Designing a nanobody against a transport-associated OB domain

The target is a transport-associated OB type 2 domain-containing protein from unclassified Gemmatimonadota.

Target sequence: MTHEQEEAFDLGDRVAVLNDGRLEQVGAADELYERPASLFVATFVGRANVVRGGGATARALGAHDGEVLVVRPERLRFADAGLPGTVRERRYTGAAAFYQVETERGERLEVLAGPEAARVGDRVYLEPAGVLTFPEERA

Starting nanobody, numbered sequentially along the chain: QVQLVESGGGLVQAGGSLRLSCAASGISIKNYLLAWYRQDPGKQRALVARIWALGFERYDDSVKGRFTISRDNAKNTVHLQMNSLKPEDTAVYYCNAFNPATGAEYWGQGTQVTVSS

Computed backbone of the complex, before any changes:
Amino acid sequence: MTHEQEEAFDLGDRVAVLNDGRLEQVGAADELYERPASLFVATFVGRANVVRGGGATARALGAHDGEVLVVRPERLRFADAGLPGTVRERRYTGAAAFYQVETERGERLEVLAGPEAARVGDRVYLEPAGVLTFPEERA
Amino acid sequence: QVQLVESGGGLVQAGGSLRLSCAASGISIKNYLLAWYRQDPGKQRALVARIWALGFERYDDSVKGRFTISRDNAKNTVHLQMNSLKPEDTAVYYCNAFNPATGAEYWGQGTQVTVSS
Repeated sequence: MTHEQEEAFDLGDRVAVLNDGRLEQVGAADELYERPASLFVATFVGRANVVRGGGATARALGAHDGEVLVVRPERLRFADAGLPGTVRERRYTGAAAFYQVETERGERLEVLAGPEAARVGDRVYLEPAGVLTFPEERA
Repeated sequence: QVQLVESGGGLVQAGGSLRLSCAASGISIKNYLLAWYRQDPGKQRALVARIWALGFERYDDSVKGRFTISRDNAKNTVHLQMNSLKPEDTAVYYCNAFNPATGAEYWGQGTQVTVSS
């Protein structure tokens, strides 16, 4: 859950991310965000919907058995088909809003979309526009 | 009655190409998550490629850059273009359609792809 024991060090244009004193990844900030080397880095550097294999949500978003998916809120889209859910919260951020969408199994997924893309209470469908994948073992 | 019918399999030499087609009837594929799976003898079906309704595509690492999945909602078909084929691509290939909203899932009967060296 929390990553308070973990550290990142700014090295000018580059960031080093450590986990329990071991170097996990060094790179530019956008590289760490777009191409994290591990699940740990993926969840440390930004917002992430973490989806483990074996359930309906995982299947709808494309997880294989033995995979963990990370889907960034900006890579989860409201669509005319896909994973069904209900919008439970909307948090305006200016040009966009974060939406909390609850699946039929009670899971919460965060979607970044236009500020008028949905209203609280709307029945919606979600599809991914990008995913990051990691082994289910300690990635 | 829902049917998925694959075609386009066959024997091809290594380095060659095949185009698999899957024609759907009894459903409109536009709301379905579509995929191609493969099955080796004695093994479980394994995902090869998947395409979402909005057009996002995902591939097994072994076929990235060589295979392309596509959908044609107007013709109610899904395709797998298989380029640079290798003997290890030899398998029975199955078309799959899955509706995440309803849980409905359909499979084709499979088409054999055989790649000789």

Every structure and binding outcome described here is a computed prediction, and none has been measured.

What happens with P100N, in the nanobody's CDR3? Predicted affinity decreases sharply. The proline rests against A60 and G82 of the target, whereas the asparagine variant cannot be placed with confidence. A polar amide may fit poorly against these small residues, where it would have to shed water with little in return.

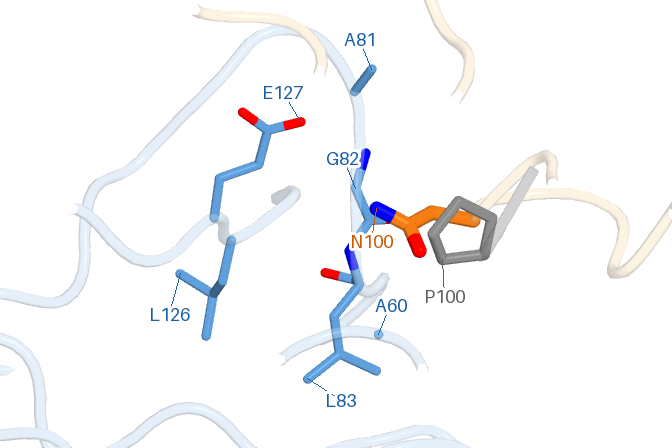
P100N overlaid on the parent's pose near target A60 and G82, with the old side chain gray, the new one orange and target residues blue. Throughout, dashed lines are the polar contacts of just the one model drawn; only those that persist from model to model count as bonds in the text.

How does R58Q, in CDR2, fare? The modelled interaction gets stronger, and this variant becomes the parent sequence for the next round. Glutamine gives up arginine's salt bridge to target E67 and its contact with V131, but keeps the hydrogen bond to the G62 backbone and now packs against that residue. The binder's R50 also gains contact with G62 and a hydrogen bond to the backbone of target R59, despite approaching a like charge. A closer fit around G62 may outweigh the lost salt bridge.

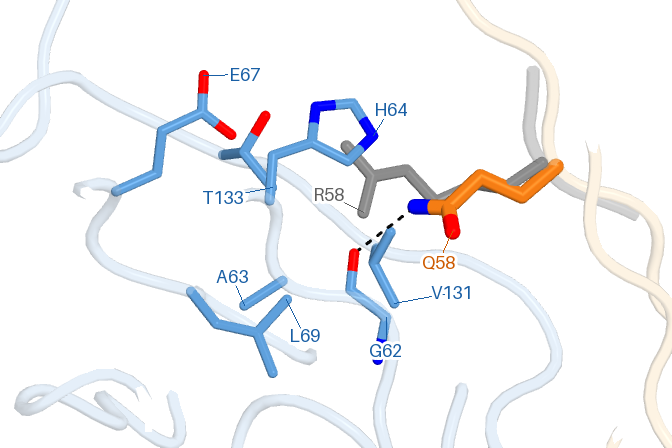
R58Q beside target G62, E67 and V131.

What about W52S, also in CDR2? This is expected to be a much weaker binder, with no reliable binding mode. The tryptophan hydrogen-bonds to the backbone of target A60 and lies across A60, L61, G62, E127 and P128. Serine is presumably far too small to bridge these two stretches of the target.

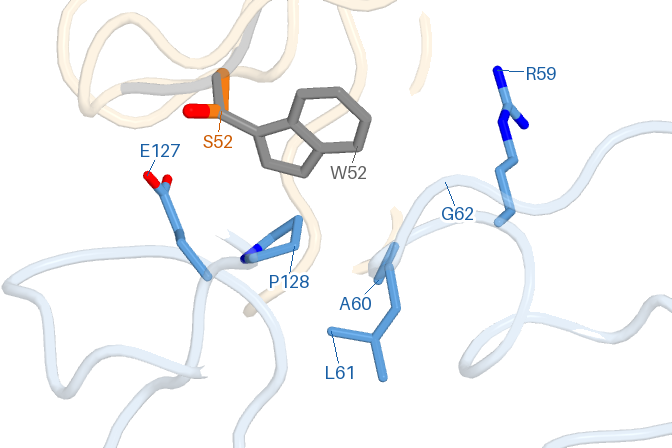
W52S overlaid on the parent's pose among target A60, L61, G62, E127 and P128.

Does it matter when L54I swaps one isomer for another in CDR2? Predicted affinity increases, and the substitution joins the parent sequence. Both residues touch target E127 and hydrogen-bond to it through their own backbone, but isoleucine trades a contact with A79 for one with R77. Its branch sits nearer the main chain, which may improve the fit or steady the loop.

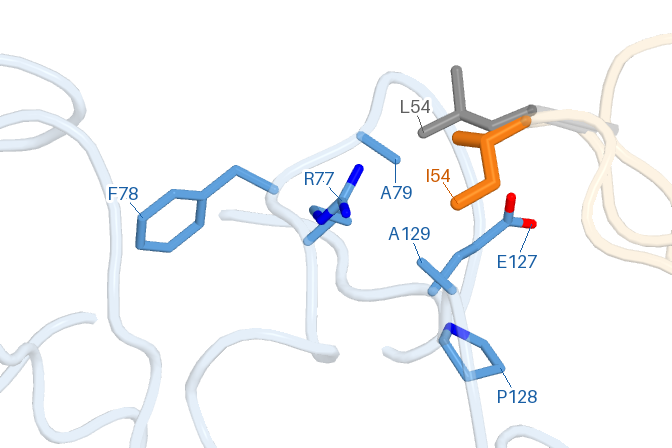
L54I beside target R77, A79 and E127.

Back in CDR3, what does P100A do? Predicted affinity is essentially unchanged, and the parent sequence keeps proline. Alanine still meets target G82, though it no longer reaches A60. Set beside the asparagine result, this suggests that compactness matters more here than the proline ring itself.

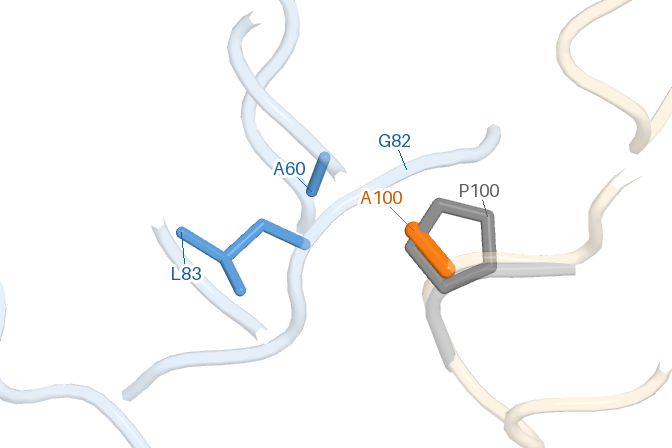
P100A near target A60, G82 and L83.

And if W52V puts an aliphatic side chain in the tryptophan's place? The modelled interaction gets far weaker, and no convincing complex emerges. Valine is hydrophobic, but it has neither a broad ring to span target A60 and P128 nor a side-chain hydrogen-bond donor. Hydrophobicity alone appears insufficient.

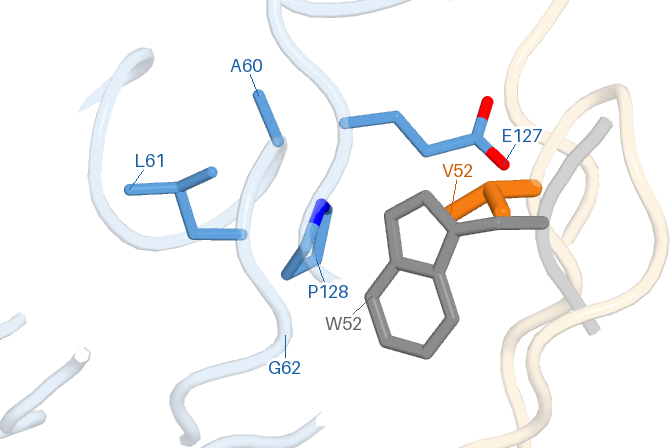
W52V among target A60, L61, G62, E127 and P128.

What follows from L33K, in CDR1? Predicted affinity drops steeply, leaving the nanobody's placement uncertain. The leucine only grazes target R59 and A60, so lost contacts explain little. Lysine might be repelled by R59, or it might disturb the packing of the binder's own loops.

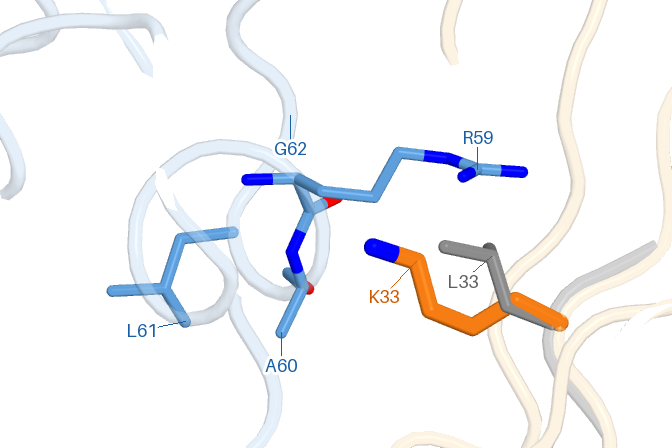
L33K overlaid on the parent's pose near target R59 and A60.

How does the design respond to E105A, in CDR3? It is expected to be a far weaker binder, and its orientation on the target is unresolved. The glutamate forms a salt bridge with target R59, which alanine cannot make. This charge pair seems to matter much more than the one given up at target E67.

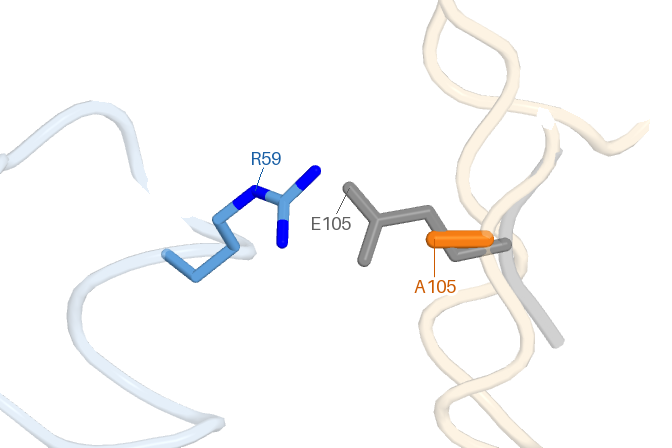
E105A overlaid on the parent's pose beside target R59.

Suppose the next round tries A101Y in the same loop: what then? The modelled interaction weakens greatly. Alanine's methyl group sits against target P84 and Y125, while the tyrosine variant has no dependable fit. Aromatic rings often pack well on proline and tyrosine, but there is probably no room for one here.

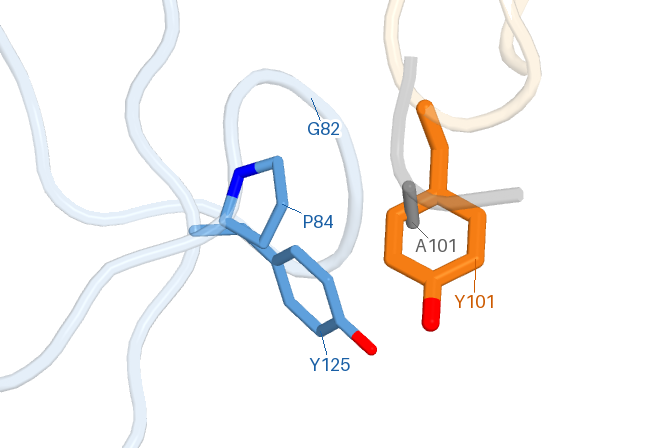
A101Y near target G82, P84 and Y125.

What of the smaller step, A101V? Predicted affinity again decreases sharply, without a trustworthy bound structure. Even two extra methyl groups seem too much against target P84 and Y125, which suggests that the loop lies very close to this surface.

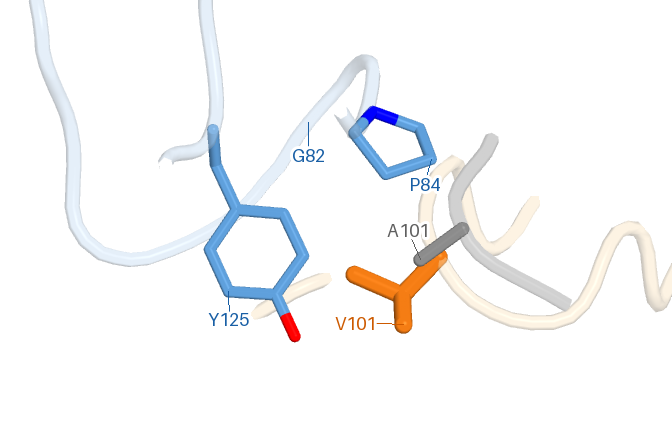
A101V overlaid on the parent's pose near target G82, P84 and Y125.

What does A53W/N96W do by changing CDR2 and CDR3 together? The result is expected to be a much weaker binder, and it cannot be positioned reliably. In the parent sequence, the backbone of A53 hydrogen-bonds to target E127, and N96 hydrogen-bonds to target R59. Either bulky ring could crowd these polar contacts, and this round cannot separate their effects.

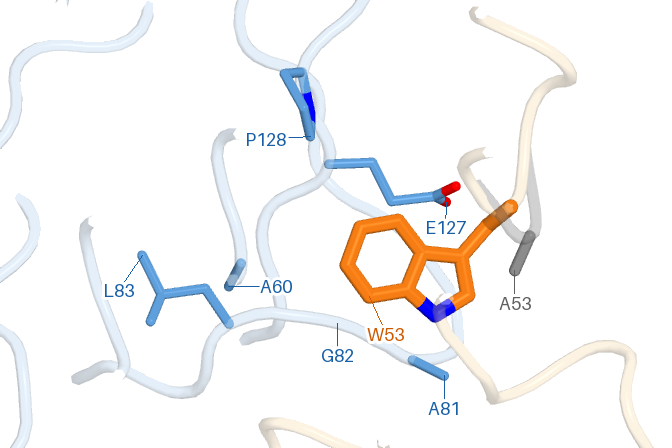
A53W near target A81, G82 and E127.

How does R50K, which keeps the positive charge in CDR2, compare? The modelled interaction gets weaker. Arginine packs against target G62 and hydrogen-bonds to H64 and the backbones of R59 and G62, whereas lysine retains only the bond to G62. The binder's W52 also loses its hydrogen bond to A60, and Q58 loses its hold on G62. Arginine's forked guanidinium group appears to organize a network that a single amine cannot.

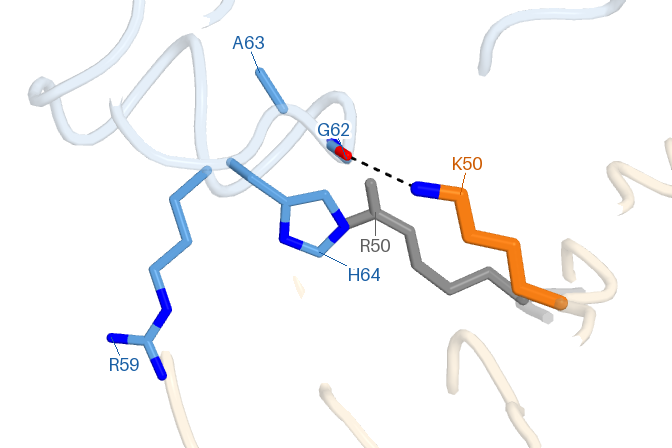
R50K beside target R59, G62, A63 and H64.

What is the effect of F98I, in CDR3? Predicted affinity falls a long way, and the bound arrangement becomes unclear. Phenylalanine lies against target R59. A flat aromatic face is a good partner for arginine, and branched isoleucine probably cannot reproduce that packing.

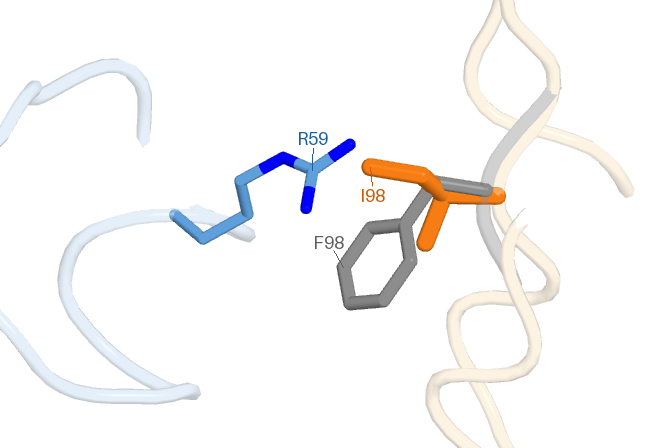
F98I overlaid on the parent's pose beside target R59.

Where does P100V stand among the substitutions at that position? It is expected to be a far weaker binder, with no credible complex to inspect. Since alanine is tolerated, loss of the proline ring is an unlikely sole cause. Valine, like asparagine, may be the wrong shape for the space beside target A60 and G82.

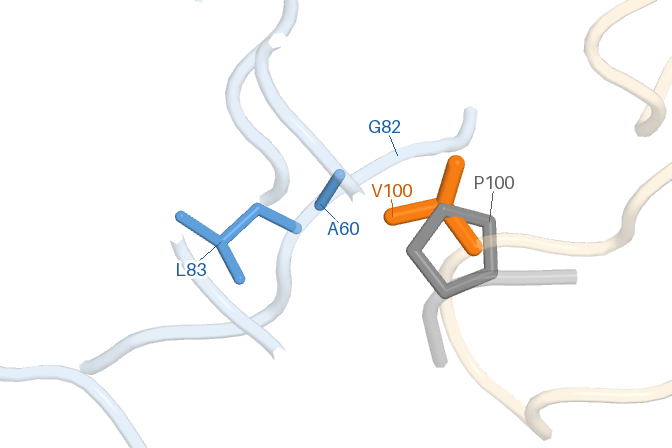
P100V near target A60, G82 and L83.

What changes when I54T brings a hydroxyl into CDR2? The modelled interaction stays about as strong, so isoleucine remains. Threonine keeps the backbone hydrogen bond to target E127 and adds one from its side chain. However, it loses the contact with R77, and the binder's F56 leaves target V131. These changes may cancel, and the branching that threonine shares with isoleucine may help it fit.

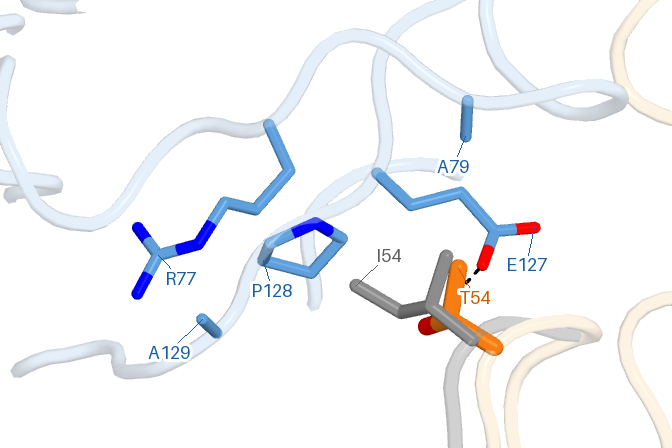
I54T beside target R77, A79 and E127.

How about A53S/E105D, with one substitution in CDR2 and one in CDR3? Predicted affinity increases, and both enter the parent sequence. Serine keeps the backbone hydrogen bond to target E127 and adds another through its hydroxyl, while aspartate preserves the salt bridge to target R59 on a shorter side chain. The gain could come from the new bond, the less flexible charge pair or both, since neither substitution is tried alone.

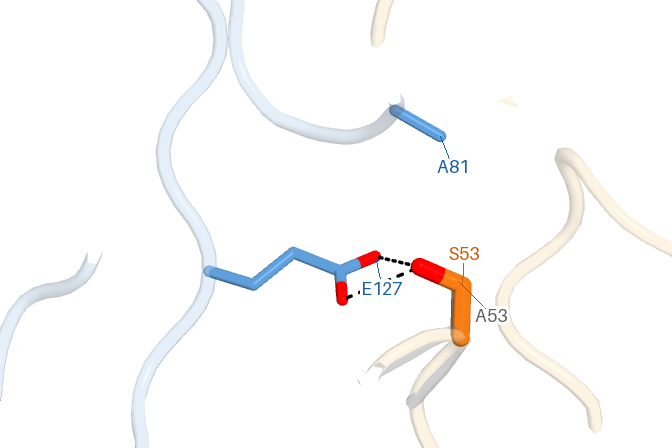
A53S beside target A81 and E127.

What does F56V do in CDR2? The modelled interaction gets weaker, so phenylalanine stays. Its ring covers target P128, A129, G130 and V131, whereas valine reaches only A129, and the binder's W52 stops packing against target A60. This stretch seems to need a broad side chain.

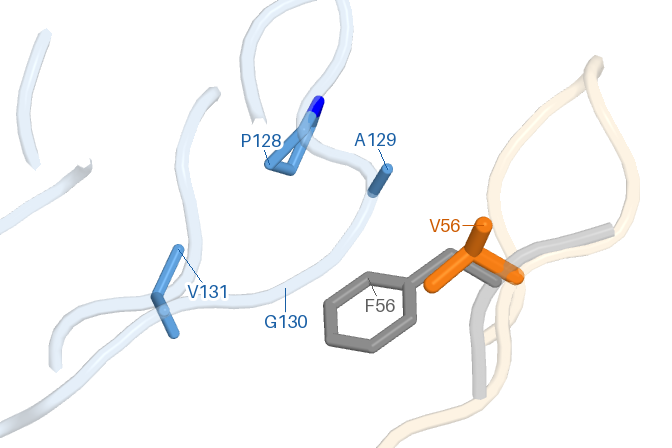
F56V along target P128, A129, G130 and V131.

The best design overall carries A53S/L54I/R58Q/E105D and is expected to be a much stronger binder than the starting nanobody.

Final sequence: QVQLVESGGGLVQAGGSLRLSCAASGISIKNYLLAWYRQDPGKQRALVARIWSIGFEQYDDSVKGRFTISRDNAKNTVHLQMNSLKPEDTAVYYCNAFNPATGADYWGQGTQVTVSS

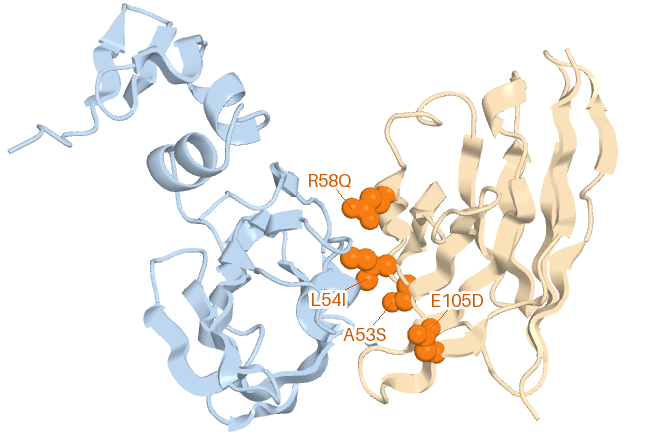
The final complex, with the target pale blue, the binder pale orange and the side chains that differ from the start as orange spheres.

So what does this target want from a binder? Around target R59, the predictions favor an aromatic ring at binder position 98 and an acidic side chain at 105, with N96 supplying a hydrogen bond. Along the target backbone from R59 to A63, they favor the hydrogen-bond donors R50, W52 and Q58. The tryptophan also reaches across to target E127 and P128, and the binder's F56 extends that cover to V131. Target E127 is held by the binder's backbone at 53 and 54, where the modelled interface accepts a small serine at 53 and prefers isoleucine or threonine at 54.

The predictions also favor keeping the tip of CDR3 compact, with proline or alanine at 100 and alanine at 101. They argue against adding bulk there, shrinking the aromatics at 52, 56 or 98, placing lysine at 33 or 50, and introducing tryptophans at 53 and 96 together.